# Antibody mutations against a bacterial DUF5348 domain

A lone cysteine, the only one in the target sequence, sits in a loop at the site this antibody Fv is modelled to cover. The target is a bacterial DUF5348 domain-containing protein. All structures and binding effects here are computed estimates that await experimental confirmation.

Target sequence: MKQGSLFYDPSSERMDIRFGLESYYGGLHCGTGMDVLINGKWVPTRIELGEDWYLVGIKTDNISGLVVRL

Starting binder: VH: EVQLVESGGGLVQPGGSLRLSCAASGYTFSDYYMNWVRQAPGKGLEWVGMINPEQGVARYNQKFKDRFTISVDKSKNTLYLQMNSLRAEDTAVYYCARNDDGGFDDGLFYWGQGTLVTVSS VL: DIQMTQSPSSLSASVGDRVTITCRASKTIRNDLAWYQQKPGKAPKLLIYSASTLQSGVPSRFSGSGSGTDFTLTISSLQPEDFATYYCQQLGPRYSTFGQGTKVEIK

In silico complex, binder last:
Amino acid sequence: MKQGSLFYDPSSERMDIRFGLESYYGGLHCGTGMDVLINGKWVPTRIELGEDWYLVGIKTDNISGLVVRL
Amino acid sequence: EVQLVESGGGLVQPGGSLRLSCAASGYTFSDYYMNWVRQAPGKGLEWVGMINPEQGVARYNQKFKDRFTISVDKSKNTLYLQMNSLRAEDTAVYYCARNDDGGFDDGLFYWGQGTLVTVSS
Amino acid sequence: DIQMTQSPSSLSASVGDRVTITCRASKTIRNDLAWYQQKPGKAPKLLIYSASTLQSGVPSRFSGSGSGTDFTLTISSLQPEDFATYYCQQLGPRYSTFGQGTKVEIK
Repeated sequence: MKQGSLFYDPSSERMDIRFGLESYYGGLHCGTGMDVLINGKWVPTRIELGEDWYLVGIKTDNISGLVVRL
Repeated sequence: EVQLVESGGGLVQPGGSLRLSCAASGYTFSDYYMNWVRQAPGKGLEWVGMINPEQGVARYNQKFKDRFTISVDKSKNTLYLQMNSLRAEDTAVYYCARNDDGGFDDGLFYWGQGTLVTVSS
Repeated sequence: DIQMTQSPSSLSASVGDRVTITCRASKTIRNDLAWYQQKPGKAPKLLIYSASTLQSGVPSRFSGSGSGTDFTLTISSLQPEDFATYYCQQLGPRYSTFGQGTKVEIK
């Protein structure tokens, strides 16, 4: 699994994952599955679009900066 | 089997309103984005909008945003299109269409048969 | 907003011909592009998604290529059932746009 941080890319209007200085997932498709790190534990989830992008079952107002792996 | 059946089309006067329905069956309704697409007689396809049925949040072709409203009733597995202030150029066949489990950006995998709306005096 | 320009608007071809249809996006859409076939009086049918992935049940004579702004649908050997109108669609989080269509007619 490859680990990185979620961020919003305004040019594509999609969430992306930064794996390193110049290493990116390349704009997440809706419905993409991943594990997110919450309180030291990996939680399986997927990304969807409502009012904003959200991770299913993850209660937070902002998913930017969350650590994920996939 | 996935089935989408539109209803509610018909003849309506300019300035009138109409609500279209799309009855969905054969799948878990809230798991898939749903779309409205229209086609005027002899013309191409035009995307009207989509909705995330889980969240009840819709997005629209900006052309229609102030006159058309997309909504769902999850208890009835039904998608709606409320059209207000109708004009002659809204005359079209209206299709509902479902995305796949890859989200809204893979394409429209299932289509209904369409329902005809005619806006005419 | 993203415009999709389809070319040609129509073409005449014979059974067995290789047919190509192009779509150009006004800005990059990566591979978020689908192709549809529509026959008169029928709903559209998905042929290709993600620019190049063939939908289940679609004959292998259909193929899609391209990424970014320039995309092509190819029918390697046109069959009688392929006379129809073809549409491309870009699919984004804010807005989706269809091309204007390409009518493929029998010569």

HC and LC mark the binder's heavy and light chains, each numbered sequentially. Every design is compared with the parent sequence, the best so far.

## Design 1: HC Y33L

HC Tyr33, in CDR-H1, rests on target Cys30 and hydrogen-bonds to target Glu48 and the Leu49 backbone. Predicted affinity for Y33L is sharply down. No reliable pose emerges, possibly because leucine is shorter and has no polar tip.

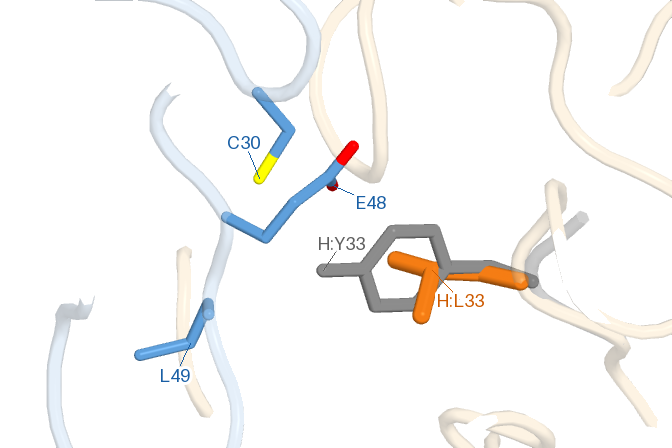
HC Y33L near target Cys30, Glu48 and Leu49, with the old side chain gray, the new one orange and target residues blue. These views use one predicted model apiece and draw its polar contacts as dashes; some don't hold up in repeat predictions, and the text doesn't count them.

## Design 2: HC D105P, LC P93R

HC Asp105, in CDR-H3, forms a salt bridge with target Arg14 and hydrogen-bonds to target His29 and the Cys30 backbone. LC Pro93, in CDR-L3, lies against target Glu13, Arg14 and Trp53. This form is predicted to grip far less tightly. Its placement is uncertain, but trading an acid for a base around target Arg14 may be unfavorable.

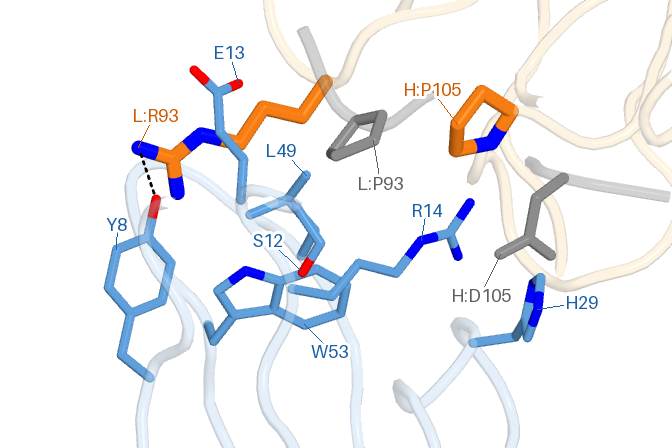
LC P93R and HC D105P near target Glu13, Arg14, His29 and Trp53.

## Design 3: HC F104I, LC R30N/D32G

HC Phe104 contacts target Cys30, Leu49 and Trp53. In CDR-L1, LC Arg30 leans on target Arg14 despite their like charges, while LC Asp32 pairs with that arginine and hydrogen-bonds to target His29. Per the model, this combination probably impairs recognition severely. The binder finds no dependable position, and the mutations' effects cannot be separated.

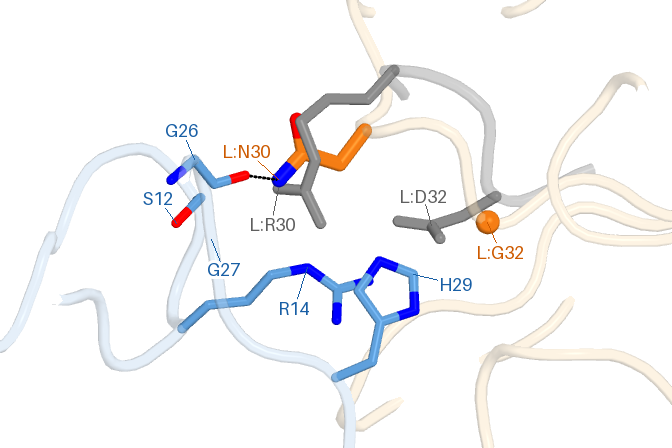
LC R30N/D32G near target Ser12, Arg14 and His29.

## Design 4: HC Y33I

Isoleucine replaces the tyrosine that reaches target Cys30, Glu48 and Leu49. With Y33I, the binder is expected to bind far less avidly. The pose is unresolved, and as with leucine, a compact hydrocarbon seems a poor match for this partly polar spot.

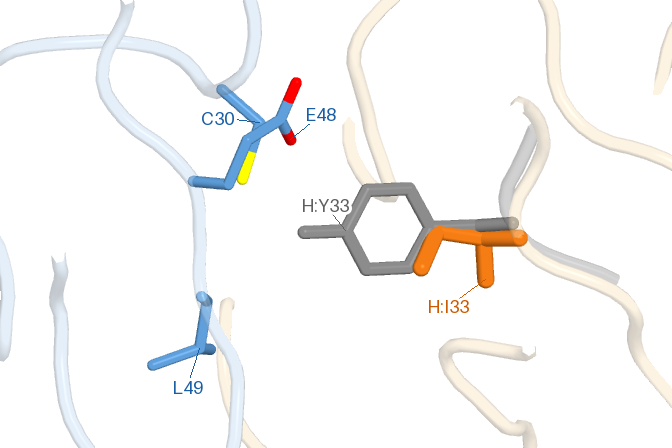
HC Y33I near target Cys30, Glu48 and Leu49.

## Design 5: HC F104Y

This mutation adds a hydroxyl to the ring touching target Cys30, Leu49 and Trp53. In this binder, F104Y greatly reduces predicted binding. No convincing complex forms, perhaps because the longer ring system lacks room.

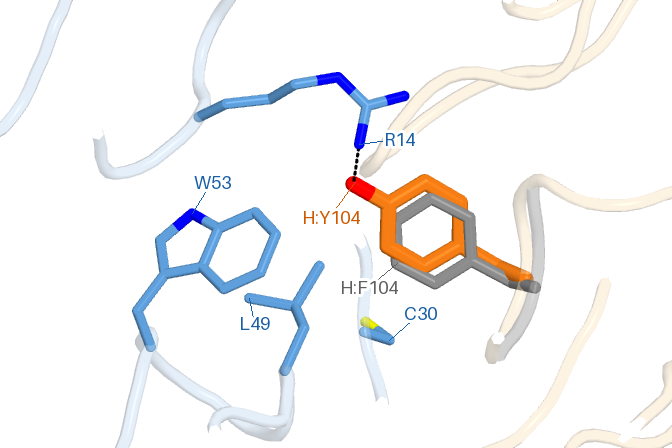
HC F104Y near target Arg14, Cys30, Leu49 and Trp53.

## Design 6: HC Q55N

HC Gln55, in CDR-H2, lies against target Gly50 and Tyr54. The computed outcome for Q55N is strongly negative for binding. The model cannot place the binder with confidence. Asparagine keeps the amide but is a carbon shorter, so reach may matter.

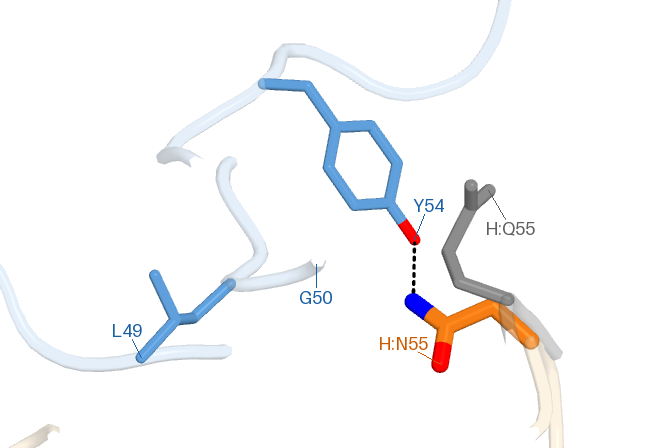
HC Q55N near target Leu49, Gly50 and Tyr54.

## Design 7: HC Q55F/D105Q

An aromatic ring replaces the glutamine by target Gly50 and Tyr54, and a neutral amide replaces the aspartate by target Arg14 and His29. Predicted affinity drops steeply. With no trustworthy pose, either added bulk or lost charge could be responsible.

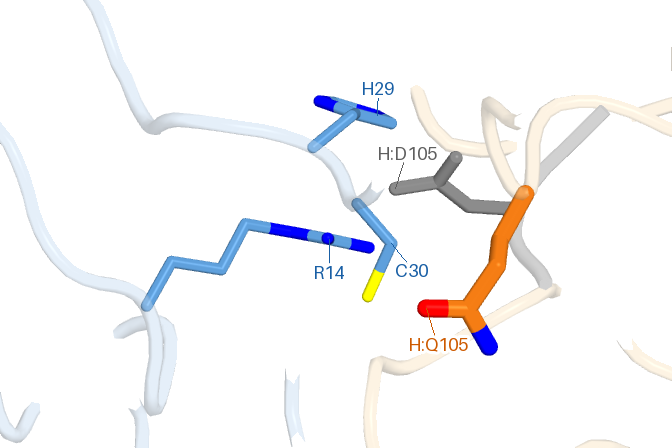
HC D105Q near target Arg14, His29 and Cys30.

## Design 8: HC N52F/R59Y, LC D32K

HC Asn52 hydrogen-bonds to target Tyr54 and the Leu49 backbone, HC Arg59 to the backbone of target Gly50 and Glu51, and LC Asp32 engages target Arg14 and His29. This form is modelled to grip much less tightly. It has no settled pose. Lysine may repel target Arg14, though the new rings could also interfere.

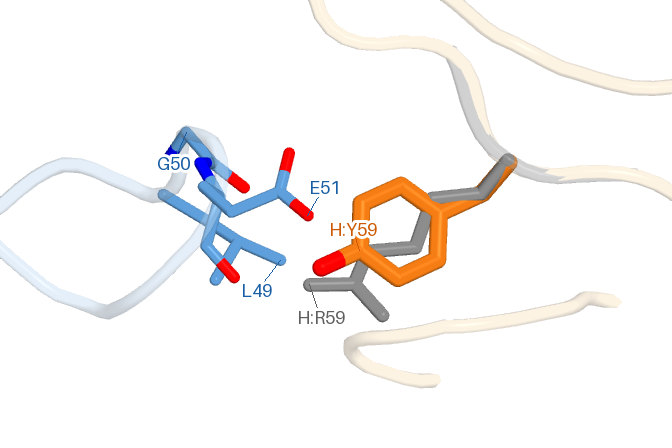
HC R59Y, overlaid on the parent's pose, near target Leu49, Gly50 and Glu51.

## Design 9: HC Q55E

Glutamate keeps the shape of the glutamine beside target Gly50 and Tyr54 but adds a negative charge. Per the model, Q55E probably impairs recognition badly. The docking is unreliable, and the charge may be unwelcome near a target loop carrying Glu51 and Asp52. None of the mutations so far is carried forward.

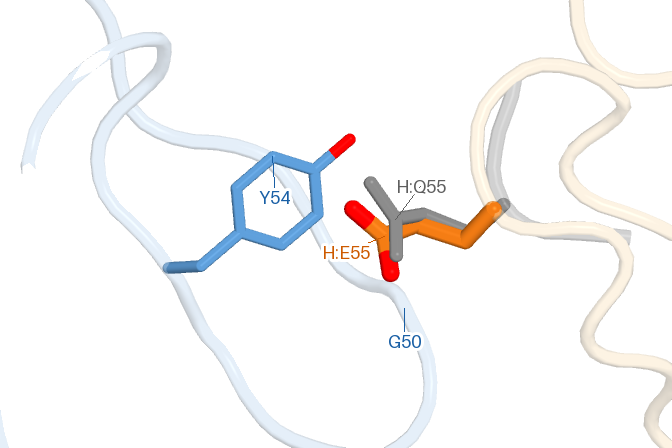
HC Q55E near target Gly50 and Tyr54.

## Design 10: LC L91I

LC Leu91 hydrogen-bonds to target Arg14 through its own backbone. With L91I, the model suggests the binder may well bind about as before. That bond survives, which probably explains the tolerance. HC Phe104 shifts from its former partners to target Gly31, and LC Arg94 picks up target Leu49. The parent sequence is unchanged.

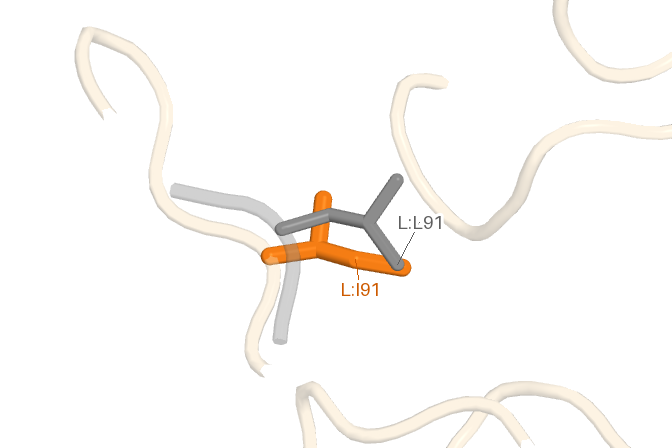
LC L91I, with no target residue close enough to be drawn.

## Design 11: HC D31R/F104H

HC Asp31, in CDR-H1, has no consistent target contact, while HC Phe104 sits against target Cys30, Leu49 and Trp53. In this binder, D31R/F104H boosts predicted binding and becomes the parent sequence.

HC Arg31 lies on target Arg46 despite the like charge, and HC His104 only grazes target Cys30. HC Glu54 gains a salt bridge to target Arg46 and a hydrogen bond to target Tyr54. LC Arg94 trades its salt bridge with target Glu13 for a bond to that residue's backbone. The benefit may come from this rearrangement, and neither mutation can be credited alone.

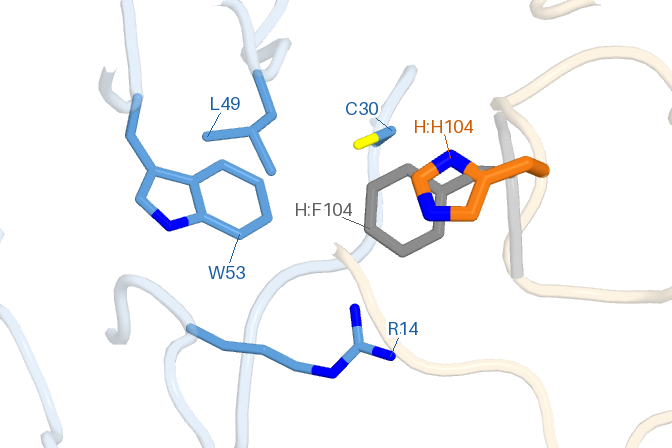
HC F104H near target Arg14, Cys30, Leu49 and Trp53.

## Design 12: HC R59N/D106N, LC R30Y

HC Arg59 bonds to the backbone of target Gly50 and Glu51, HC Asp106 brushes target His29, and LC Arg30 now pairs with target Asp9. The computed outcome is positive for binding, and all three mutations enter the parent sequence.

HC Asn106 hydrogen-bonds to target His29, while LC Tyr30 bonds to target Ser11 and rests on Ser12. HC Asn59 makes no lasting contact, but LC Arg94 leaves target Glu13 to take over the Gly50 and Glu51 backbone. HC Asp105 loses its salt bridge to target Arg14. The new neutral hydrogen bonds plausibly outweigh the lost charge pairs.

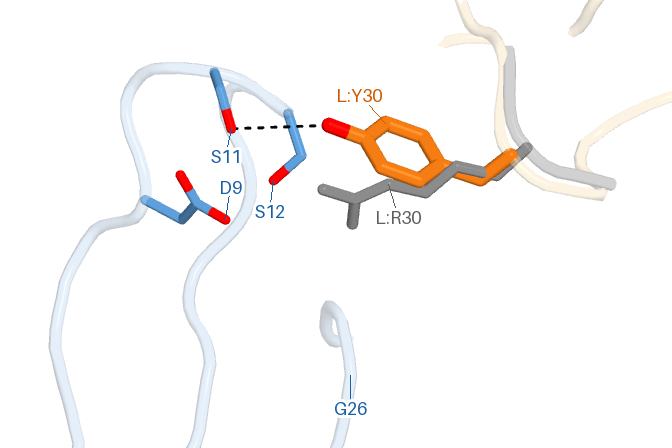
LC R30Y near target Asp9, Ser11 and Ser12.

## Design 13: HC N52I

The amide of HC Asn52 links to target Tyr54 and the Leu49 backbone. Predicted affinity for N52I is far lower, and the parent sequence stays. Isoleucine merely skims target Leu49, HC Glu54 loses its bond to target Tyr54, and HC Val57 leaves target Glu51. The small amide seems to anchor CDR-H2.

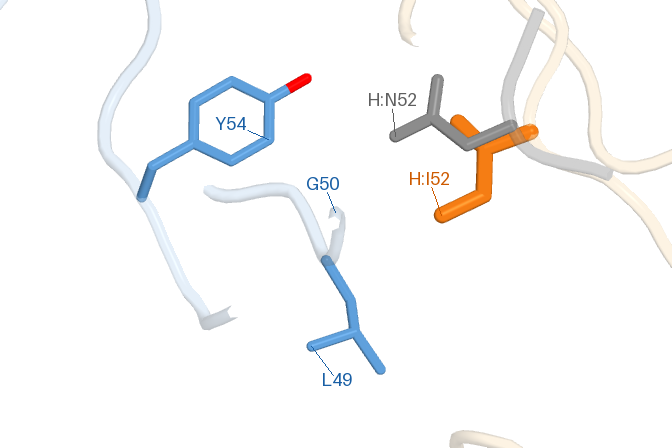
HC N52I near target Leu49, Gly50 and Tyr54.

## Design 14: HC Y33L/N106S, LC D32L

HC Tyr33 touches target Cys30 and the Leu49 backbone, HC Asn106 bonds to target His29, and LC Asp32 holds target Arg14 and His29. This form is predicted to grip far more weakly and is dropped. No credible pose results. Y33L fares poorly alone in design 1, and disturbing the partners of target His29 may add to the cost.

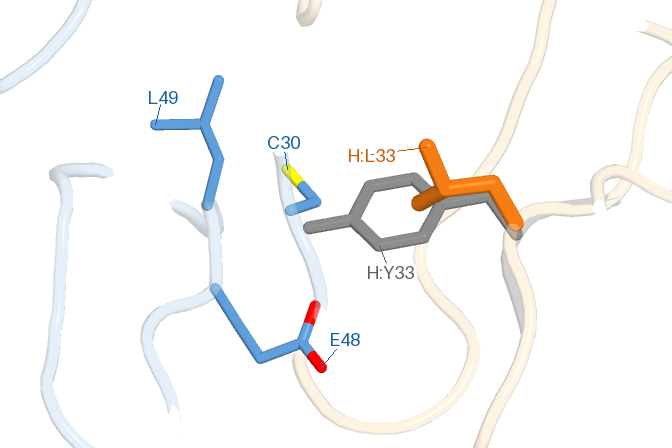
HC Y33L, overlaid on the parent's pose, near target Cys30, Glu48 and Leu49.

## Design 15: HC Y33R

In this parent, HC Tyr33 contacts target Cys30 and the Leu49 backbone but no longer bonds to Glu48. Per the model, Y33R probably enhances recognition, and it joins the parent sequence.

HC Arg33 keeps only the Cys30 contact, and HC Glu54 loses its salt bridge to target Arg46, so the contacts do not explain the gain. Arginine shares tyrosine's long reach and polar end, which leucine and isoleucine lack, and its charge may suit nearby target Glu48.

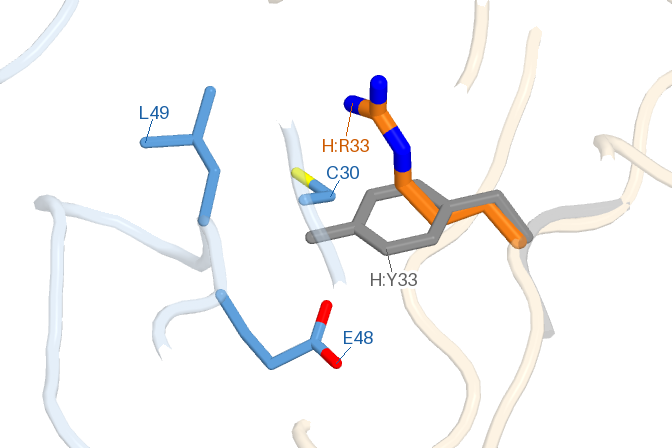
HC Y33R near target Cys30, Glu48 and Leu49.

## Design 16: HC N52H/E54Y/Q55S

All three original residues touch target Tyr54, and HC Asn52 also bonds to the target's Leu49 backbone. With these mutations, the binder is predicted to bind less avidly, so they are not kept. HC Tyr54 packs against target Tyr54 and Val56, but HC His52 and Ser55 make only glancing contacts. The added packing apparently cannot replace the lost hydrogen bonds.

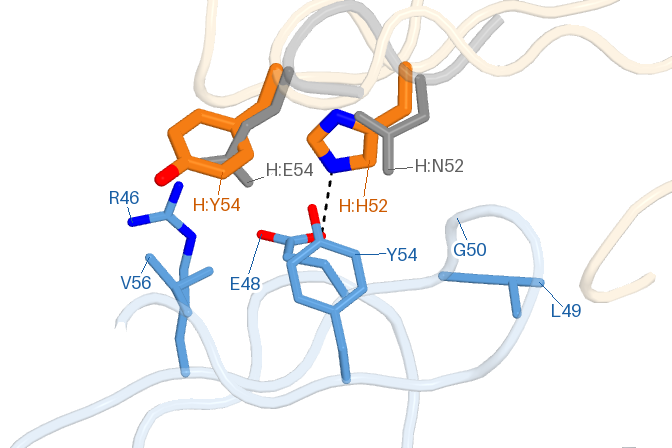
HC N52H/E54Y near target Arg46, Leu49, Tyr54 and Val56.

## What the predictions favor

The best overall is design 15, carrying HC D31R/Y33R/R59N/F104H/D106N and LC R30Y. Its interface is confidently modelled, and it is predicted to bind far better than the starting binder.

Final binder: VH: EVQLVESGGGLVQPGGSLRLSCAASGYTFSRYRMNWVRQAPGKGLEWVGMINPEQGVANYNQKFKDRFTISVDKSKNTLYLQMNSLRAEDTAVYYCARNDDGGHDNGLFYWGQGTLVTVSS VL: DIQMTQSPSSLSASVGDRVTITCRASKTIYNDLAWYQQKPGKAPKLLIYSASTLQSGVPSRFSGSGSGTDFTLTISSLQPEDFATYYCQQLGPRYSTFGQGTKVEIK

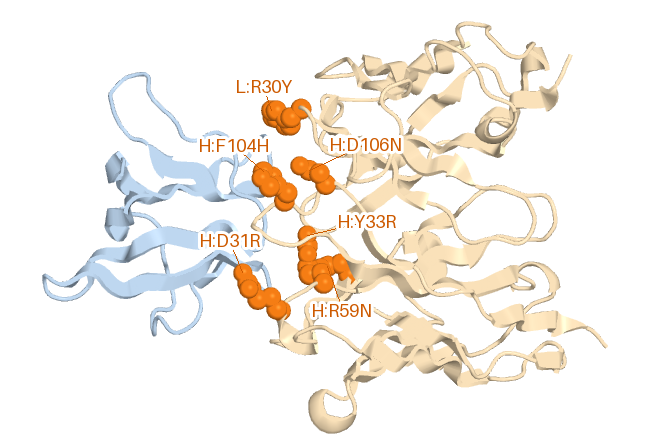
The final complex, with the target pale blue, the binder pale orange and side chains that differ from the start as orange spheres.

Around target Leu49 to Tyr54, the predictions favor asparagine at HC 52 and glutamine at HC 55, supported by HC Glu54 and Val57, with LC Arg94 bonding to the loop backbone. Over target Cys30, they favor a long, polar-tipped side chain at HC 33, with arginine the best tried.

Target Arg14 and His29 appear to want an acid at LC 32, helped by an amide at HC 106, the backbone of LC 91 and packing from LC Pro93. Tyrosine at LC 30 suits target Ser11 and Ser12, and HC Arg31 is accommodated against target Arg46. These preferences rest on modelled contacts and combined mutations, so they are less certain.

The predictions argue against leucine or isoleucine at HC 33, isoleucine at HC 52, a shorter or acidic side chain at HC 55, and tyrosine at HC 104. Every design that gives up LC Asp32 also fares poorly, though always alongside other mutations.